# Reshaping a nanobody's interface with an archaeal thioredoxin

The target is a thioredoxin family protein from a Thermoplasmata archaeon, and the binder is a nanobody. Structures and binding changes alike come from a model's predictions for each variant, not from measurement.

Target sequence: MEKWGAEAFQGNRLDRPGDWGICFLADWCPFCRAYVRVFKKLDGAAPFPLAIADVTDLDSPLWDSFHIDVVPTLVAFRDGKAIWRKDGERMVGLTARDLDELRKALAR

Starting nanobody: QVQLVESGGGLVQVGGSLRLSCVVSGSYFSDSEVGWYRQAPGKRREMVADIEHDDTTNYAGSVKGRFTISRDNAKKTSYLQMNNVKPEDTGVYYCRLDLFDEYWGQGTQVTVSS

In silico complex, binder last:
């Protein structure tokens, strides 16, 4: 599974064509550490590629470009555009069901 | 800085036992998956065993019932207990740590002699 920083993006757009499931994660966040295990296990199983957007650095421009208030945050991209998003819930984070919802979003 | 140091390799006779250790520094060890891989000369590196953060284990078919992976989160250490070793178990054994990033140790040689 690839891990990207701000260099993979221009503003709020992914600089890649096609469908992507991308999870914004920071290693200092316990909910991110719990969710990354789930997210990585689905790599190769989804009908589209998955990647991590690393926001561990609090100075990363991705915080502002995507208006991230809470991590982990899961986003579906189609041809560079964010078409679906789920922010992690406080004290819960994200679950395997959230990736299922992303998959449904990219299925139309 | 994440560092993995394997130890416990060496010469062991067919049917014997050996215990490998992997000590980890500078990481979120208790949240990480730990794996043991091996590589014989001229062969691909292959998975031997892995242990998840919740102690769920997986084994390659060739080592099931003979090898046991374990972890000690307090010591940031994983163990690979190798029992009833066979000549085909000869190789360099690598520890792998995975969470956000993947880390590998330098490896420890295991040589099974008849």
């Amino acid at each position: 599974m690839e891990k990207w920083g701000a260099e993979a993006f221009q503003g709020n757009r992914l600089d890649r064509p096609g469908d992507w499931g991308i999870c914004f994660l920071a290693d200092w966040c316990p909910f991110c550490r719990a969710y990354v295990r789930v997210f990585k296990k689905l790599d190769g199983a989804a009908p589209f590629p998955l990647a991590i957007a690393d926001v561990t650095d609090l100075d990363s421009p991705l915080w502002d470009s995507f208006h991230i208030d809470v991590v982990p945050t899961l986003v579906a991209f189609r041809d560079g555009k964010a078409i679906w998003r789920k922010d992690g819930e406080r004290m819960v984070g994200l679950t395997a069901r959230d990736l299922d919802e992303l998959r449904k979003a990219l299925a139309r | 800085q994440v560092q993995l140091v394997e130890s416990g390799g060496g010469l062991v006779q067919v049917g014997g036992s050996l215990r490998l250790s992997c000590v980890v520094s500078g990481s979120y060890f208790s949240d990480s998956e730990v794996g043991w891989y091996r590589q014989a000369p001229g062969k691909r590196r292959e998975m031997v065993a892995d242990i998840e953060h919740d102690d769920t284990t997986n084994y390659a078919g060739s080592v099931k019932g003979r090898f046991t992976i374990s972890r000690d989160n307090a010591k940031k250490t994983s163990y690979l207990q190798m029992n009833n070793v066979k000549p085909e178990d000869t190789g360099v054994y690598y520890c792998r740590l995975d969470l956000f990033d993947e880390y590998w140790g330098q490896g420890t040689q295991v040589t099974v002699s008849s």

The site spans a helical stretch of the target carrying R33, V36, R37, V38, K40 and K41, along with nearby strand and loop residues, including K3, L25, A26, D27 and D54. Numbering is sequential along each chain, with no antibody scheme. Each variant is built on, and compared with, the running best, initially the starting nanobody.

## 1. H53→W/D98→E/L99→E

In the binder's CDR2, H53 packs against and hydrogen-bonds to target R37. In CDR3, D98 forms a salt bridge with target K40, and L99 lies against target R33 and V36.

The complex bearing these replacements is likely much looser than with the starting nanobody, which remains the running best. No reliable pose emerges. Putting a charge beside the nonpolar V36 may be costly, but the three effects cannot be separated.

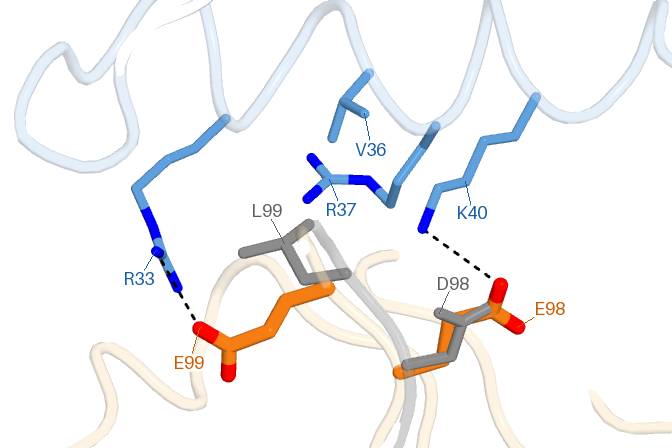
L99→E and D98→E near target R33, V36, R37 and K40, with old side chains gray, new ones orange and target residues blue. These views use one predicted model apiece and draw its polar contacts as dashes; a bond that most other predictions lack is treated as absent in the text.

## 2. E33→Q/L99→W/F100→W

Binder E33, in CDR1, has no steady contact. L99 touches target R33 and V36, while F100 rests on target L25, D27, C32, R33 and V36.

With these replacements, predicted binding improves, and the variant becomes the running best. Q33 packs against target R37. W99 adds target D27 and a hydrogen bond to the R33 backbone. W100 leaves target C32 and R33 but reaches K3, A26 and D54, gaining a backbone hydrogen bond with K3. Elsewhere, binder E52 and D54 gain salt bridges to target R37 and K41 respectively, while binder D31 loses its bonds to R37. The broad indole rings plausibly cover this surface better, though credit belongs to the whole set.

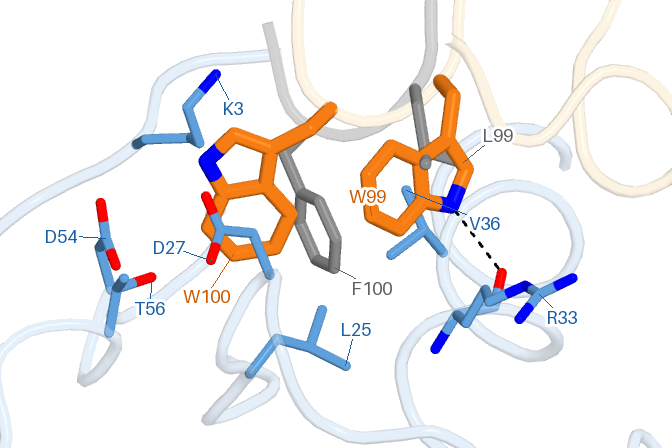
F100→W and L99→W near target K3, L25, D27, R33, V36 and D54.

## 3. W99→I/W100→V

The binder's two tryptophans spread across the target from K3 and L25 to R33 and V36.

What is modeled here is a pair of smaller, branched side chains, and it appears to impair binding. Both keep their backbone hydrogen bonds to target K40, but I99 packs only against R33 and V100 only against D27. Hydrophobicity alone seems insufficient without the reach of a large ring.

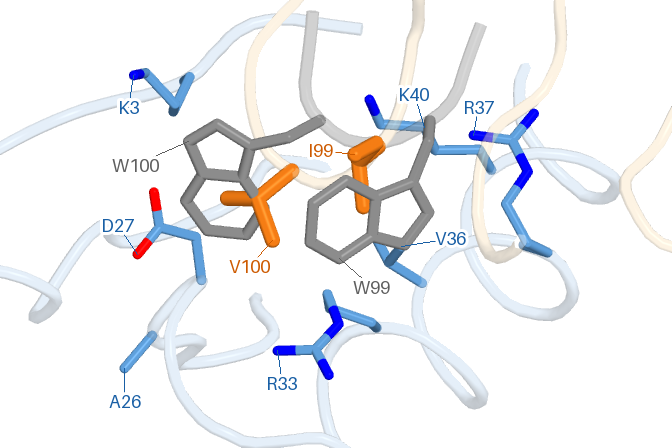
W100→V and W99→I near target K3, D27, R33, V36 and K40.

## 4. D31→E/E52→L/T56→S

Binder D31 rests against target R33. E52 pairs with target R37 and packs against K41, which binder T56 only grazes.

The resulting complex is likely far looser than with the running best, and the model cannot place the binder with confidence. Two replacements are conservative, so suspicion falls on E52→L, which removes a negative charge between two basic target residues.

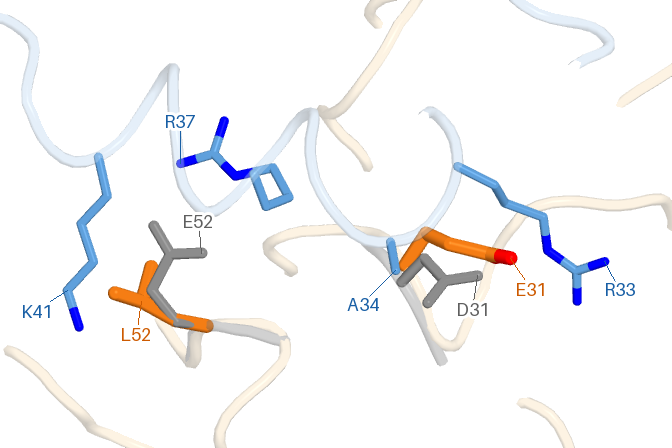
D31→E and E52→L, laid onto the earlier design's pose, near target R33, R37 and K41.

## 5. D31→E/E52→I

Binder D31, beside target R33, is again lengthened. E52, the partner of target R37, becomes isoleucine, and T56 is left alone.

Predicted binding suffers greatly, with no dependable pose. The T56 replacement is therefore not needed for such a drop. Isoleucine, like leucine, cannot form a salt bridge, although D31→E remains a possible cause at this stage.

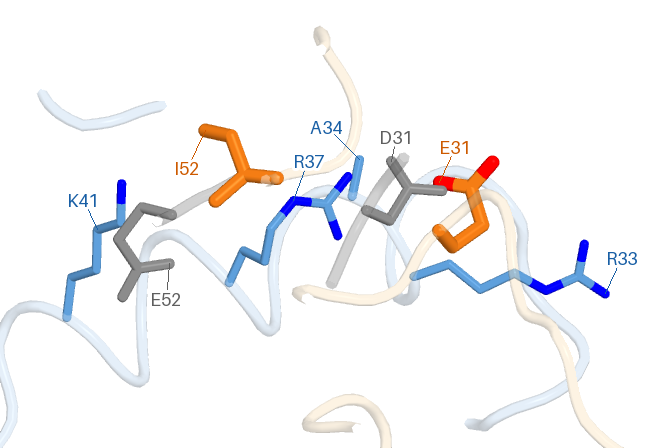
D31→E and E52→I near target R33, A34, R37 and K41.

## 6. E52→V/D98→G

In the running best, binder E52 and D98 both form salt bridges with target R37, and D98 also pairs with K40.

Modeling these replacements suggests severely impaired binding, and no convincing complex forms. R37 loses both acidic partners, and glycine may also make CDR3 more flexible. A large drop has now accompanied the loss of E52 even with D31 untouched.

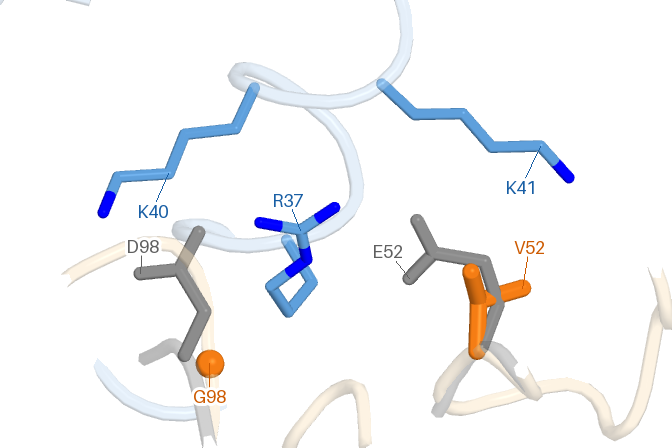
E52→V and D98→G, laid onto the earlier design's pose, near target R37, K40 and K41.

## 7. Q33→R/W99→L/W100→F

Binder Q33 lies against target R37, while W99 and W100 cover the surface around target D27 and V36. The latter two return to their starting identities.

This complex is likely looser than with the running best. The binder's new arginine finds no steady partner, and L99 and F100 largely resume their original contacts. Binder D31 regains target R37, but binder E52 and D54 lose their salt bridges. This supports the tryptophan pair, although a positive charge near R37 could also contribute to the decline.

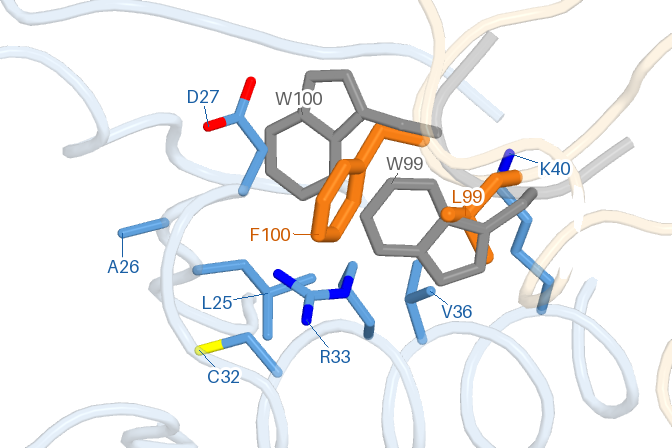
W100→F and W99→L near target L25, D27, C32, R33, V36 and K40.

## 8. D31→E/H53→Y

Binder D31 touches target R33 without a salt bridge, and H53 packs against target R37 and V38.

For this pair, predicted binding improves greatly. The variant becomes the running best, carrying E31 and Y53 forward alongside Q33, W99 and W100.

E31 forms a salt bridge with R33, plausibly thanks to its extra methylene. Y53 touches the same residues as histidine did, but its larger ring may cover them better. Neither replacement is isolated. Still, E31 is evidently tolerated, which points to the loss of E52 as the likelier problem in variants 4 and 5.

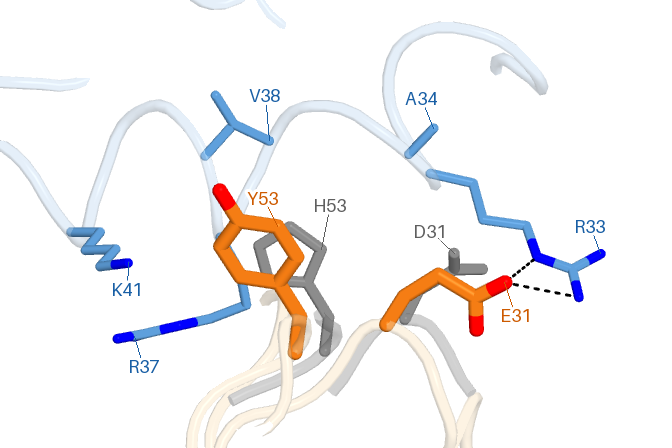
H53→Y and D31→E near target R33, R37, V38 and K41.

## 9. Y28→H/E52→L/W100→F

Binder Y28, in CDR1, leans on target R33. E52 pairs with target R37, and W100 covers the patch around target L25.

In the model, this combination appears to impair binding sharply, leaving no trustworthy pose. Two rings shrink, so the cause is uncertain, but the result fits every other variant that makes position 52 hydrophobic.

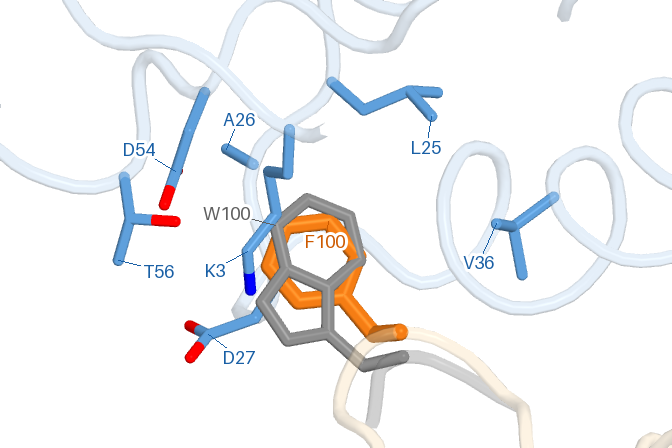
W100→F near target K3, L25, A26, D27, V36 and D54.

## 10. Y28→F/Y53→F

Binder Y28 packs against target R33, and Y53 against target R37 and V38. Each loses only its hydroxyl group.

The complex is likely looser than with the running best. F53 keeps the same neighbors, whereas F28 only brushes R33. Weaker packing at position 28 may be responsible, but no lost hydrogen bond shows why either hydroxyl would matter.

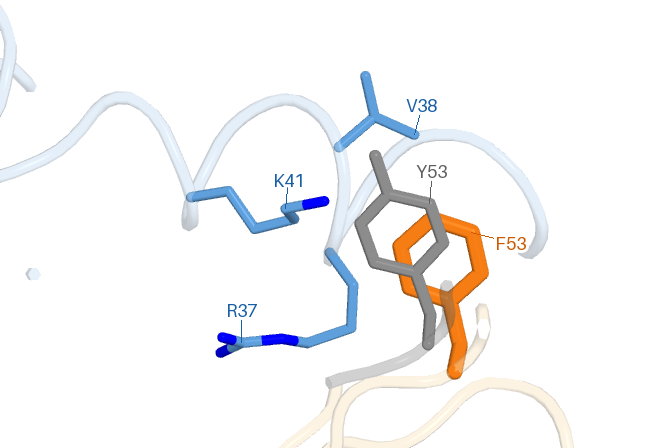
Y53→F near target R37, V38 and K41.

## 11. E31→R/S32→P/Y53→G

Binder E31 pairs with target R33, S32 has only a glancing contact with target R37, and Y53 covers R37 and V38.

Predicted binding suffers badly, and the binder's position becomes uncertain. Any of the three could contribute: arginine faces a like charge, proline constrains CDR1, and glycine removes a whole packing surface.

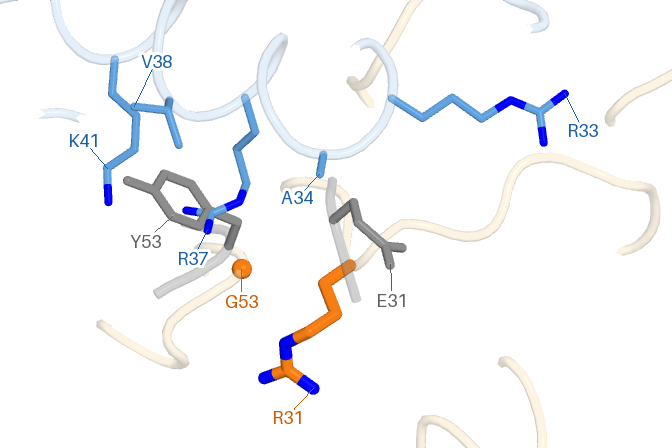
Y53→G and E31→R near target R33, R37, V38 and K41.

## 12. Y53→F/W100→F

Binder Y53 sits on target R37 and V38. W100 packs broadly and makes backbone hydrogen bonds with target K3 and K40.

The modeled double replacement appears to impair binding greatly. F53 keeps its contacts and adds target K41, but F100 loses target V36 and both hydrogen bonds. Since Y53→F accompanies a smaller drop in variant 10, W100→F is the stronger suspect. Tryptophan's bulk may help seat the CDR3 backbone.

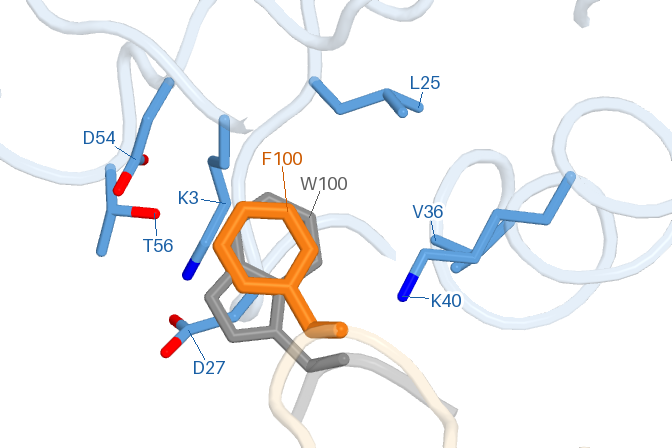
W100→F near target K3, L25, D27, V36, K40 and D54.

## 13. D98→G/D101→Q

Two binder aspartates flank the tryptophans: D98 pairs with target R37 and K40, and D101 with target K3.

The complex is likely much looser than with the running best, and no pose is well supported. Neutralizing both probably removes the electrostatic anchors on either side of CDR3's aromatic center.

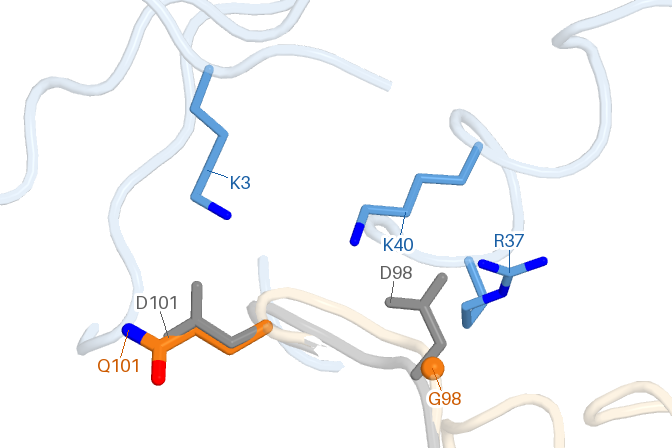
D98→G and D101→Q, laid onto the earlier design's pose, near target K3, R37 and K40.

## 14. E31→H/Y53→E/D54→G

Binder E31 and D54 form salt bridges with target R33 and K41 respectively, while Y53 packs against target R37 and V38.

Here predicted binding suffers heavily. H31 touches target R33 and A34 without a salt bridge, and neither E53 nor G54 holds a steady contact. Even on this basic helix, an acid seems a poor substitute for a well-placed ring.

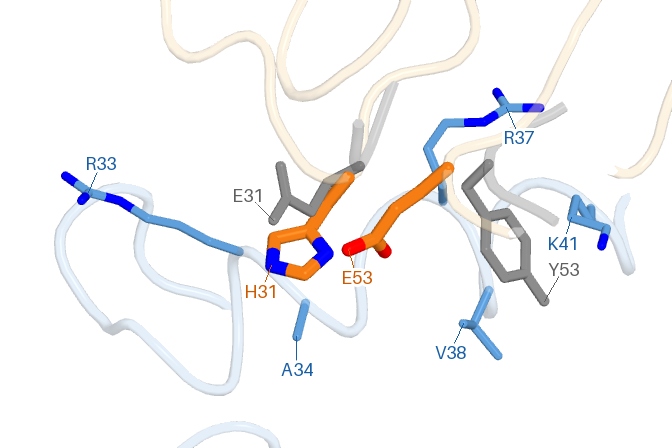
E31→H and Y53→E near target R33, A34, R37, V38 and K41.

## 15. Y28→R/T56→F

Binder Y28 rests on target R33, and binder T56 just skims target K41.

As modeled, these replacements appear to impair binding severely, with no credible pose. Arginine at position 28 may be repelled by R33, and phenylalanine may crowd the edge of the interface.

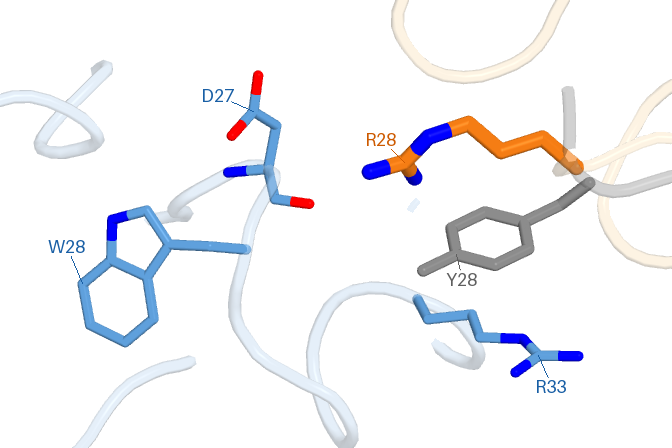
Y28→R, laid onto the earlier design's pose, near target D27, W28 and R33.

## 16. T56→P/D101→E

Binder T56 lies at the fringe near target K41, and D101 forms a salt bridge with target K3.

This complex is likely far looser than with the running best. E101 keeps the salt bridge and P56 makes no steady contact, while binder W100 loses its backbone hydrogen bond to target K40. The longer acid may shift CDR3, or proline may distort CDR2, but the contacts hardly explain so large a drop.

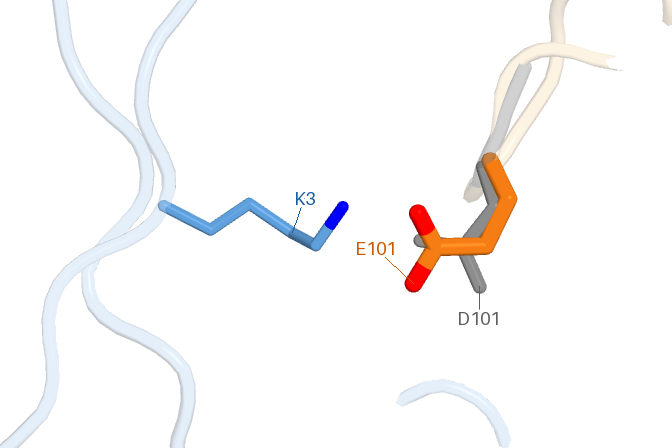
D101→E near target K3.

## 17. E31→D/Y53→N/D101→Y

Binder E31 and D101 pair with target R33 and K3 respectively, and Y53 covers target R37 and V38.

With this set, predicted binding falls steeply. D31 retains the R33 salt bridge, so glutamate's length is not essential for that contact. N53 loses V38, Y101 scarcely meets K3, and binder W100 again loses its hydrogen bond to target K40. The missing ring at 53 and missing charge at 101 are the likelier causes.

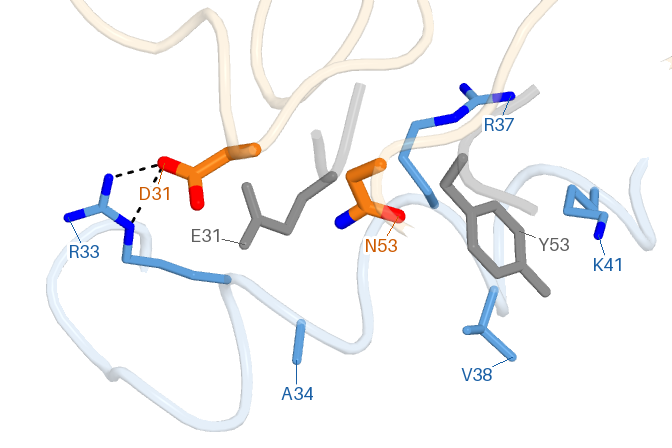
E31→D and Y53→N near target R33, R37, V38 and K41.

## 18. Y28→H/Y53→H/W100→F

These binder rings pack against target R33, the R37 and V38 pair, and the L25 patch, respectively.

The modeled variant appears to impair binding greatly. H28 only grazes R33, and H53 loses V38. F100 gains target I52 but gives up V36 and both backbone hydrogen bonds. All three positions stay aromatic, so ring size and fit probably matter too.

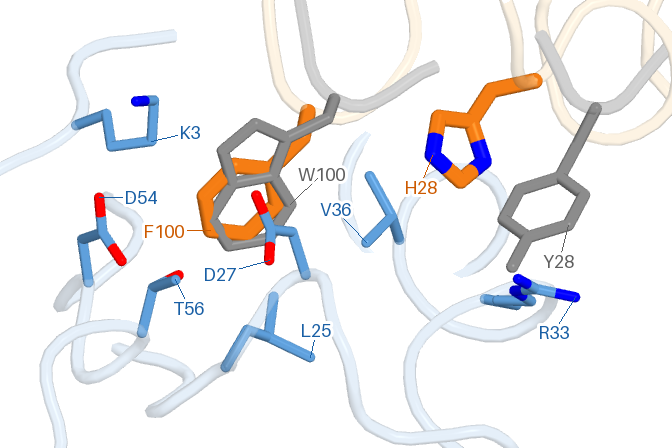
W100→F and Y28→H near target K3, L25, D27, R33, V36 and D54.

## The best design and what the target favors

The overall best is variant 8, which carries D31→E/E33→Q/H53→Y/L99→W/F100→W relative to the start. It has a confidently modeled interface and is predicted to bind far better than the starting nanobody.

Final nanobody: QVQLVESGGGLVQVGGSLRLSCVVSGSYFSESQVGWYRQAPGKRREMVADIEYDDTTNYAGSVKGRFTISRDNAKKTSYLQMNNVKPEDTGVYYCRLDWWDEYWGQGTQVTVSS

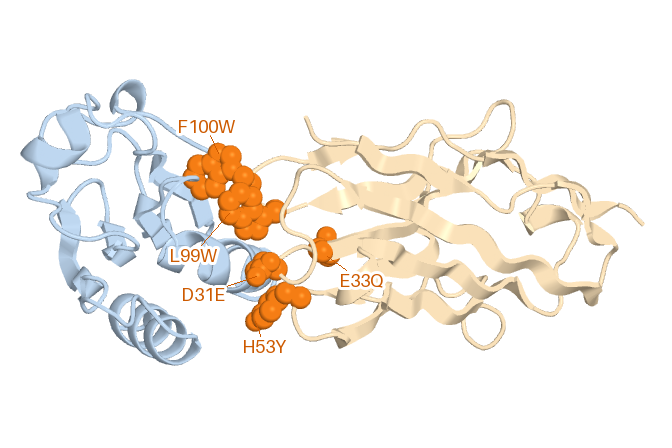
The whole final complex, with the target pale blue, the binder pale orange and side chains that differ from the start as orange spheres.

Because replacements always come in groups, preferences at single positions are inferences. The predictions favor large aromatic side chains at the center: binder W99 against target D27, R33 and V36, and W100 across the patch containing target K3, L25 and V36, with both making backbone hydrogen bonds to K40. They also favor binder tyrosines at 28, against target R33, and at 53, against R37 and V38, with neutral Q33 beside R37.

Around these rings, the predictions favor acids facing the target's basic residues: binder E31 for R33, E52 for R37, D54 for K41, D98 for R37 and K40, and D101 for K3. They disfavor hydrophobic residues at binder position 52, smaller side chains at the aromatic positions, neutralizing the CDR3 aspartates, and adding arginine or proline to the loops facing this site.